User: A loop tyrosine sits at the centre of a site on a DUF4286 family protein from a Chloroflexota bacterium, and an 84-residue helical minibinder is designed against it.

The target is: MADYILLIQMDIPTELENDFNRLYESEHIPNLLQVDGVHSCTRYRLESSSDDGMARYAAIYEVDAPGIHQTDKWQRQADIECDWMTKIRPNTYNRTFTSFRKI

The starting binder is: QEQEIAQAEAAIAELIQQIAVIENVIAREEEQLQELQQAQQSGNASAAEIAEVARSIRRPRRQLRRTRRQLRRALRRLLYYLLR

Modelled complex:
Amino acid sequence: MADYILLIQMDIPTELENDFNRLYESEHIPNLLQVDGVHSCTRYRLESSSDDGMARYAAIYEVDAPGIHQTDKWQRQADIECDWMTKIRPNTYNRTFTSFRKI
Amino acid sequence: QEQEIAQAEAAIAELIQQIAVIENVIAREEEQLQELQQAQQSGNASAAEIAEVARSIRRPRRQLRRTRRQLRRALRRLLYYLLR
């Protein structure tokens, strides 16, 4: 059972939203699930927030360590050449990375 | 340490890229607003359409300010590591 979540949030221009959602699921998440210590990823679209600058998309990974996204293995998997990497990632913005420890 | 400098440099590069994307989003919406204002002069767009686009620009402008602040902080952190 993972002791942490990694919350990754970002925005994407409207014209790319359909491809963003599709490629996140079909390419990006499968690549990241190959990283030892990454157990699952569930994605969400913003419903409401008291912060009007909050990113519209969230991915919550269940992970073994708070800095797993900074490891070489994660970076290699995140950077695999694919449509996500070439068509989507360069157009993402408002990106944040937040780790929470299970209490 | 050299790992900390490399991480700060990577963060700066990513923030610069994000700023460029946000600036492009804003530029596109500003062009749309200008086109709607010109169309309104010909009776081909409504004040409501113009107001909707004007409202939609507020969010990316706020995001640009936030991302620029993050860049300034990242630059300050890099300077700290270089002078340490």

How does the binder sit?

Advisor: Its first helix runs across the target's Y93, P13 and P90, while its second faces the target's acidic D11, D51 and D52. Every structure and binding effect here is computed, not measured. Each mutant is built on and compared with the incumbent, the best binder so far.

User: True or false: Q17→N with Q63→R would boost affinity.

Advisor: False; predicted affinity falls sharply. Binder Q17 hydrogen-bonds to the backbone of target P90, and Q63, on the second helix, to target D11. The mutant has no reliable pose, so neither edit can be singled out. The starting binder stays.

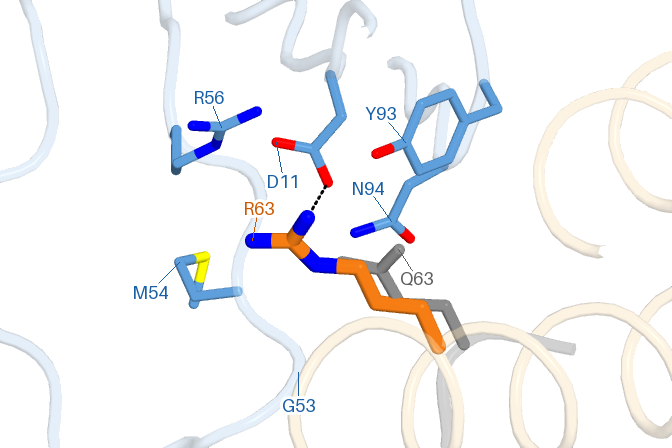
Q63→R near target D11 and N94, with the old side chain gray, the new orange and target residues blue. In every panel, a dashed line is a polar contact in that particular model; a bond that most other predictions lack is treated as absent in the text.

User: Claim: the mutant with A6→K, Q7→W, V25→L and Y81→E is a better binder. Agree or disagree?

Advisor: Agree, it is predicted to bind better and becomes the incumbent. On the first helix, L25 rests against target P13 and Y93 as valine did, and W7 newly grazes target Q70. Positions 6 and 81 make no lasting contact. The larger nonpolar side chains may cover more surface, but the credit is shared.

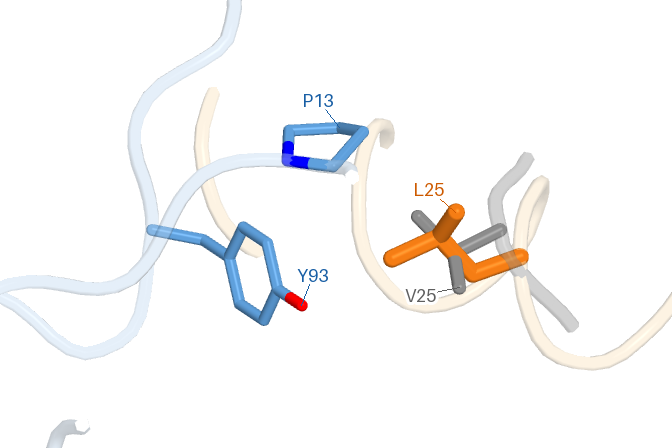
V25→L beside target P13 and Y93.

User: Choose one label for P60→L: beneficial, detrimental or neutral.

Advisor: Beneficial, by prediction, and it is carried forward. The proline makes no steady contact, whereas leucine nestles against target Y93. Binder Q3 also gains a hydrogen bond to target D72. Proline disrupts helical backbone hydrogen bonding, so replacing it probably steadies the second helix too.

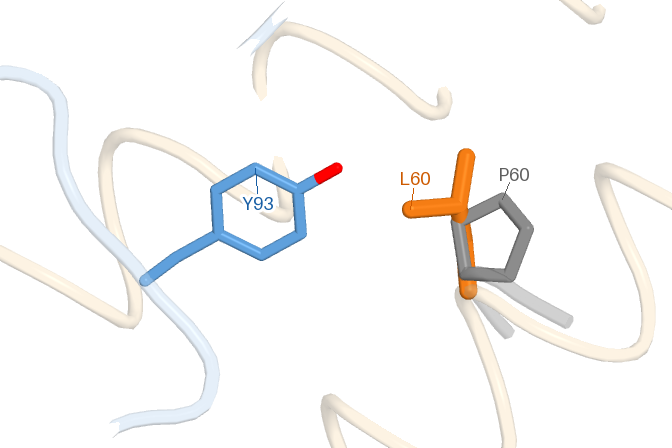
P60→L beside target Y93.

User: Following Q18→N, I22→L, L60→V and Q63→N, how does the mutant compare with the incumbent?

Advisor: It is expected to bind far worse and is dropped. In the incumbent, binder Q18, I22 and L60 surround target Y93, Q18 hydrogen-bonds to the target backbone at N94 and R95, and Q63 reaches target D11. The edits are conservative, yet no dependable pose emerges. Shortening or reshaping so many side chains may spoil the fit.

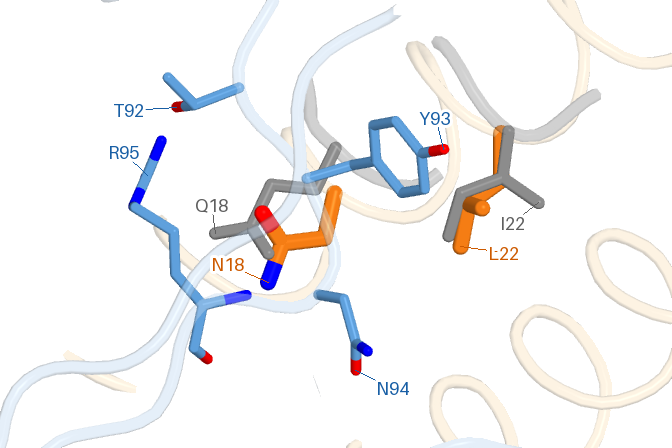
Q18→N and I22→L by target Y93, N94 and R95.

User: Does the V21→D mutant hold the target more tightly?

Advisor: Seemingly not; its modelled grip loosens greatly, so valine stays. V21 lies against target N91 and Y93. Aspartate instead forms salt bridges with target R89 and R95 in a shifted pose, where binder Q17 leaves target P90 and Q18 leaves Y93. New charge pairs apparently cannot repay the lost packing.

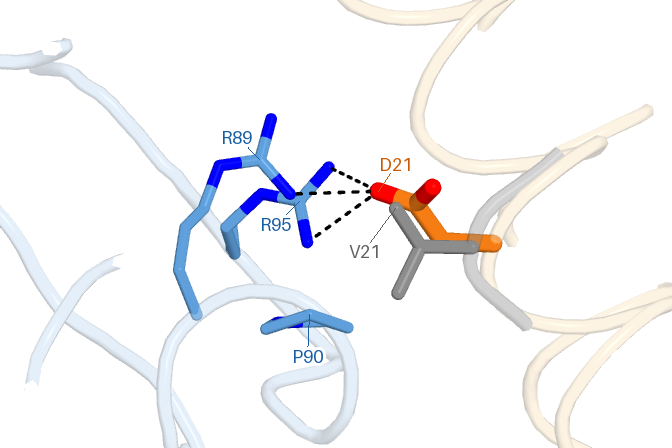
V21→D near target R89, P90 and R95, with the old binder laid onto the new pose.

User: True or false: A10→R with A11→L would boost affinity.

Advisor: True, predicted affinity rises, and both edits are kept. Neither first-helix alanine has a steady contact. R10 reaches target Q75 and forms a salt bridge with target D79, despite the like charge of target R89 nearby, while L11 stays unengaged. Binder W7 gains target H69, and Q3 loses its bond to target D72. Arginine is the likelier contributor, though it is not tested alone.

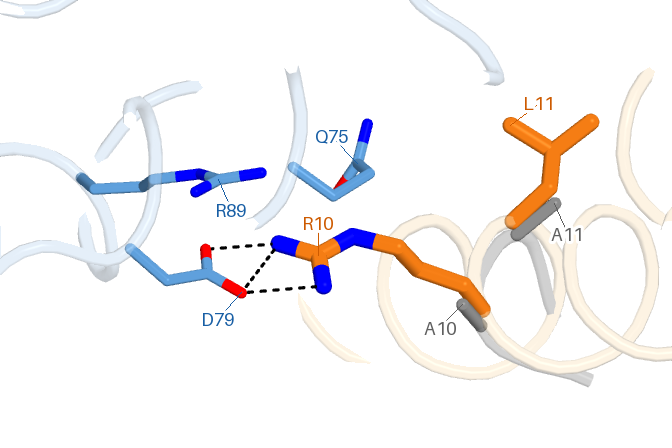
A10→R and A11→L near target Q75, D79 and R89.

User: Claim: the mutant with W7→Y and N44→G is a better binder. Agree or disagree?

Advisor: Disagree; it is predicted to be about equal, and the incumbent stands. W7 touches target H69, Q70 and F97, while the smaller tyrosine keeps only Q70, suggesting that the extra coverage matters little. Position 44, in the binder's loop, is uninvolved either way.

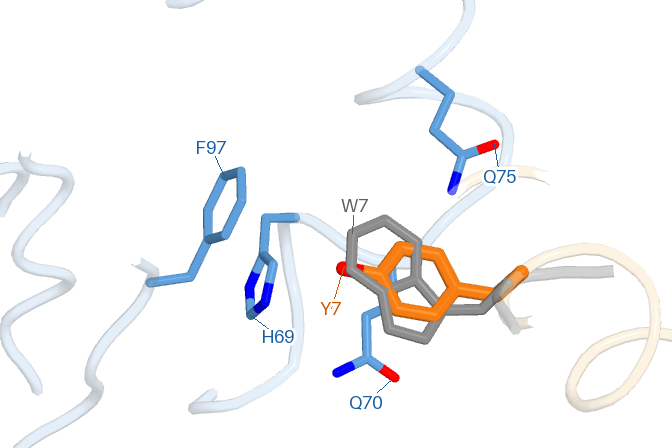
W7→Y near target H69, Q70 and F97.

User: Choose one label for Q3→E with L60→F: beneficial, detrimental or neutral.

Advisor: Neutral in the predictions, so neither is kept. Binder Q3 only brushes target D72. Glutamate meets target T71 and hydrogen-bonds to the D72 backbone, but brings like charges together, which may cancel the gain. F60 leans on target Y93 as leucine does.

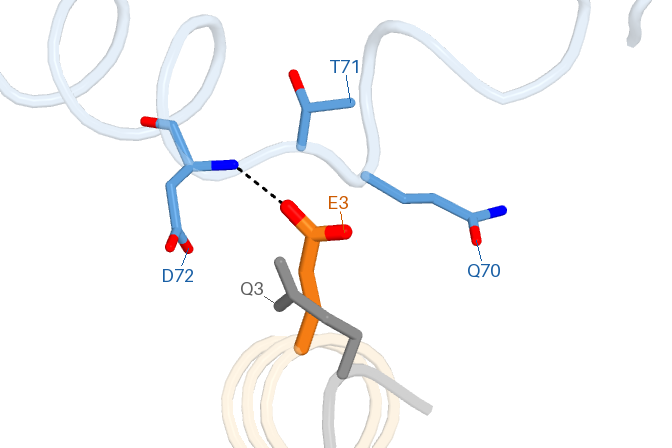
Q3→E beside target T71 and D72.

User: Following Q34→A and Q63→I, how does the mutant compare?

Advisor: It is predicted to bind better and takes over as incumbent. I63 gives up glutamine's hydrogen bond to target D11, keeps target N94 and adds contact with Y93. Position 34 engages nothing before or after. The edits come together, but nonpolar packing on the tyrosine plausibly outweighs the polar bond.

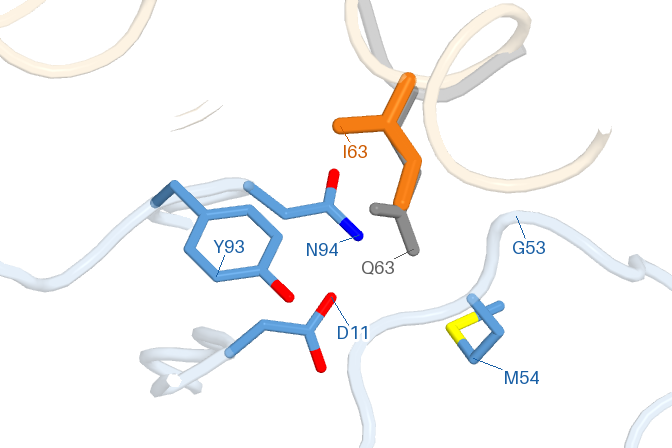
Q63→I near target D11, Y93 and N94.

User: Does the Q3→L mutant hold on more tightly?

Advisor: Seemingly not; its computed grip stays similar, and Q3 remains. Near the binder's tip, glutamine just skims target Q70, T71 and D72, and leucine makes no lasting contact. There seems little to lose here.

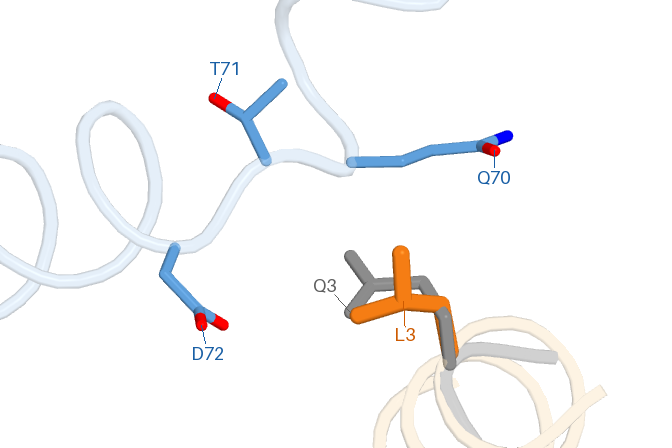
Q3→L near target Q70, T71 and D72.

User: True or false: Q3→T, R10→L, Q17→H and L25→D would boost affinity.

Advisor: False; predicted affinity drops steeply, and the mutant is discarded. L10 loses arginine's links to target Q75 and D79. D25 hydrogen-bonds to target Y93, but puts a charge against target P13 and near the similarly charged E15. H17 still meets target P90, and T3 is unengaged. Binder W7 and Q18 also lose contacts. Positions 10 and 25 are the likeliest causes.

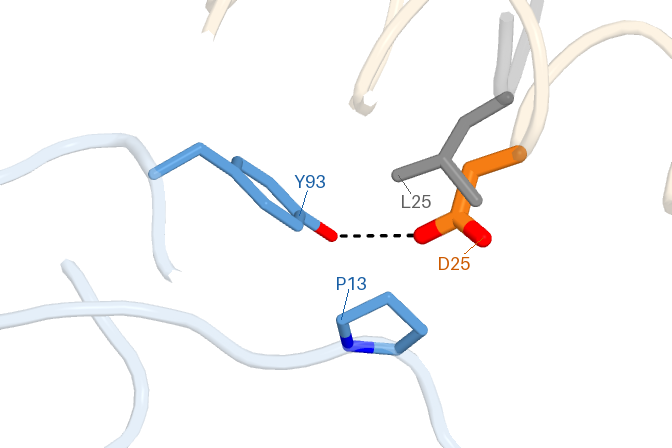
L25→D beside target P13 and Y93.

User: Claim: the mutant with E14→Y and R28→W is a better binder. Agree or disagree?

Advisor: Disagree; it is modelled to bind much worse, so the incumbent holds. On the first helix, E14 forms salt bridges with target R89 and R95, and R28 with target E15. Tyrosine merely rests on R89, W28 finds no partner, and binder W7 slips off target H69. Aromatic rings seem poor substitutes for at least one of these charges.

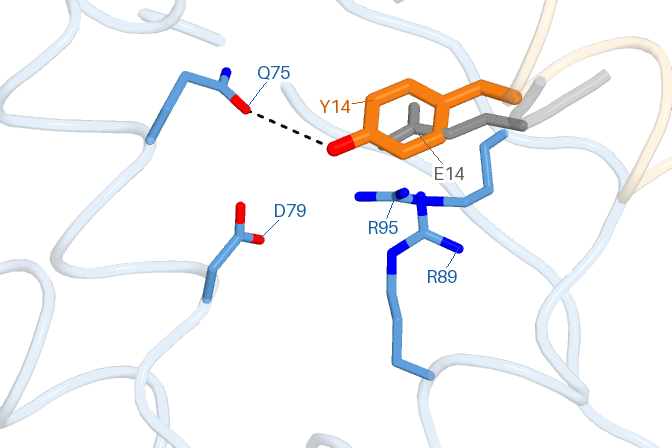
E14→Y near target R89 and R95.

User: Choose one label for E14→R with R59→E: beneficial, detrimental or neutral.

Advisor: Detrimental, the predictions say, and neither is adopted. R14 reaches target Q75 and D79 but faces the positive R89 and R95. On the second helix, R59 pairs with target D11 and hydrogen-bonds to the target backbone at D52 and M54, whereas glutamate only touches target G53. Binder R66 also loses its salt bridge to target D51. Either charge reversal could be responsible.

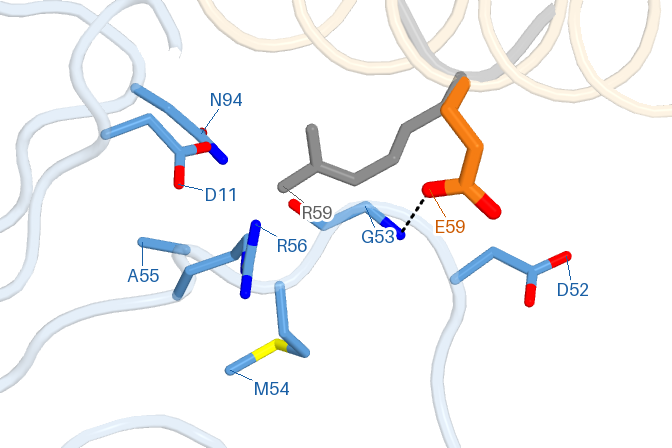
R59→E near target D11, D52, G53 and M54.

User: Following V21→A, R55→E, L60→F and R66→T, how does the mutant compare?

Advisor: It is expected to bind worse and is set aside. A21 gives up target N91 and Y93 and scarcely reaches P90. Position 55, previously unengaged, now puts a negative charge near target D52. T66 loses arginine's hold on target D51 and G53, while F60 keeps Y93. Lost packing and added repulsion may both contribute.

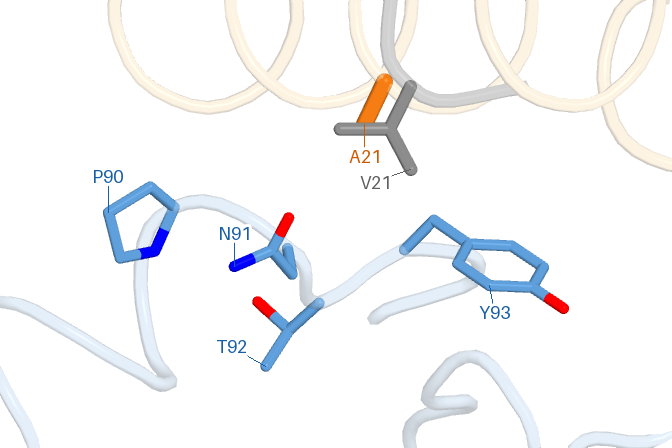
V21→A near target P90, N91 and Y93.

User: Does the Q18→L mutant hold on more tightly?

Advisor: Seemingly not; its predicted grip is far looser, so glutamine stays. Leucine still lies against target Y93 and R95 but cannot hydrogen-bond to the backbone of N94 and R95. As this is the only edit, those bonds look crucial.

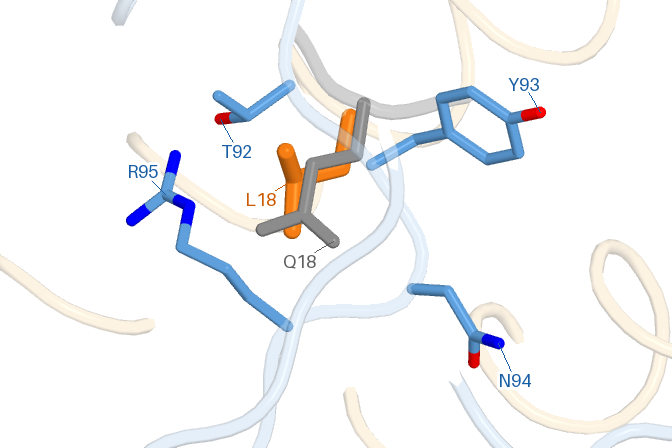
Q18→L beside target Y93, N94 and R95.

User: True or false: R28→Y would boost affinity.

Advisor: False; predicted affinity stays level, and R28 is retained. Tyrosine loses the salt bridge to target E15 and gains nothing, so that bridge looks dispensable. This hints that E14→Y drives the earlier loss alongside R28→W, although tryptophan could behave differently.

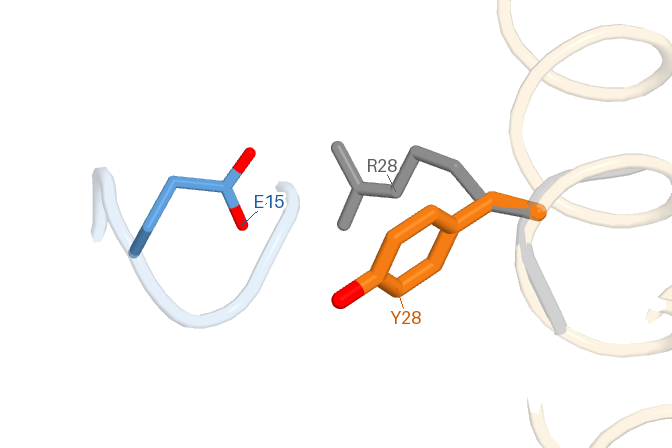
R28→Y near target E15.

User: Claim: the mutant with R66→K and Q70→D is a better binder. Agree or disagree?

Advisor: Disagree; it is computed to be about equal and is not adopted. Lysine leaves target D51 and G53 and only grazes target N94 and T96. Binder Q70 loses its faint touch on target R95 and T96. These second-helix contacts appear to count for little.

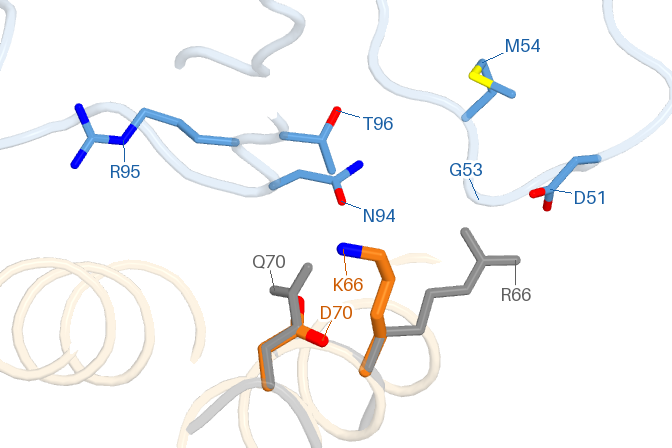
R66→K and Q70→D near target D51, G53, N94, R95 and T96.

User: Which binder is best overall?

Advisor: The one carrying A6→K, Q7→W, A10→R, A11→L, V25→L, Q34→A, P60→L, Q63→I and Y81→E. It is predicted to bind far better than the start, with a confidently modelled interface.

Its sequence is: QEQEIKWAERLIAELIQQIAVIENLIAREEEQLAELQQAQQSGNASAAEIAEVARSIRRLRRILRRTRRQLRRALRRLLYELLR

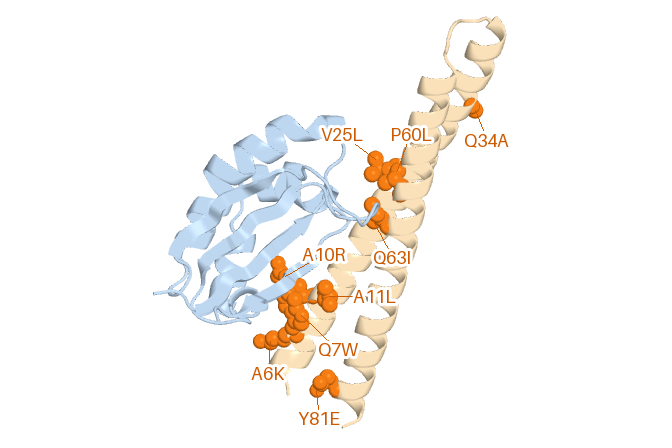
The final complex, target pale blue and binder pale orange, with side chains that differ from the start as orange spheres.

User: What does this target want from a binder?

Advisor: The predictions favor nonpolar side chains around target Y93, supplied by binder V21, I22, L25, L60 and I63, with phenylalanine apparently tolerated at 60. Within that patch they favor glutamine at 18, hydrogen-bonded to the target backbone, and beside it Q17 rests on target P90.

Around the patch they favor matched charges, though this evidence comes from combined edits: binder R10 toward target D79, E14 toward R89 and R95, and R59 toward D11. Binder positions 3, 7, 28 and 66 look more forgiving.

They most clearly disfavor aspartate at 21, leucine at 18 and proline at 60. Less certainly, they advise against aspartate at 25, alanine at 21, and removing or reversing the charges at 10, 14 and 59.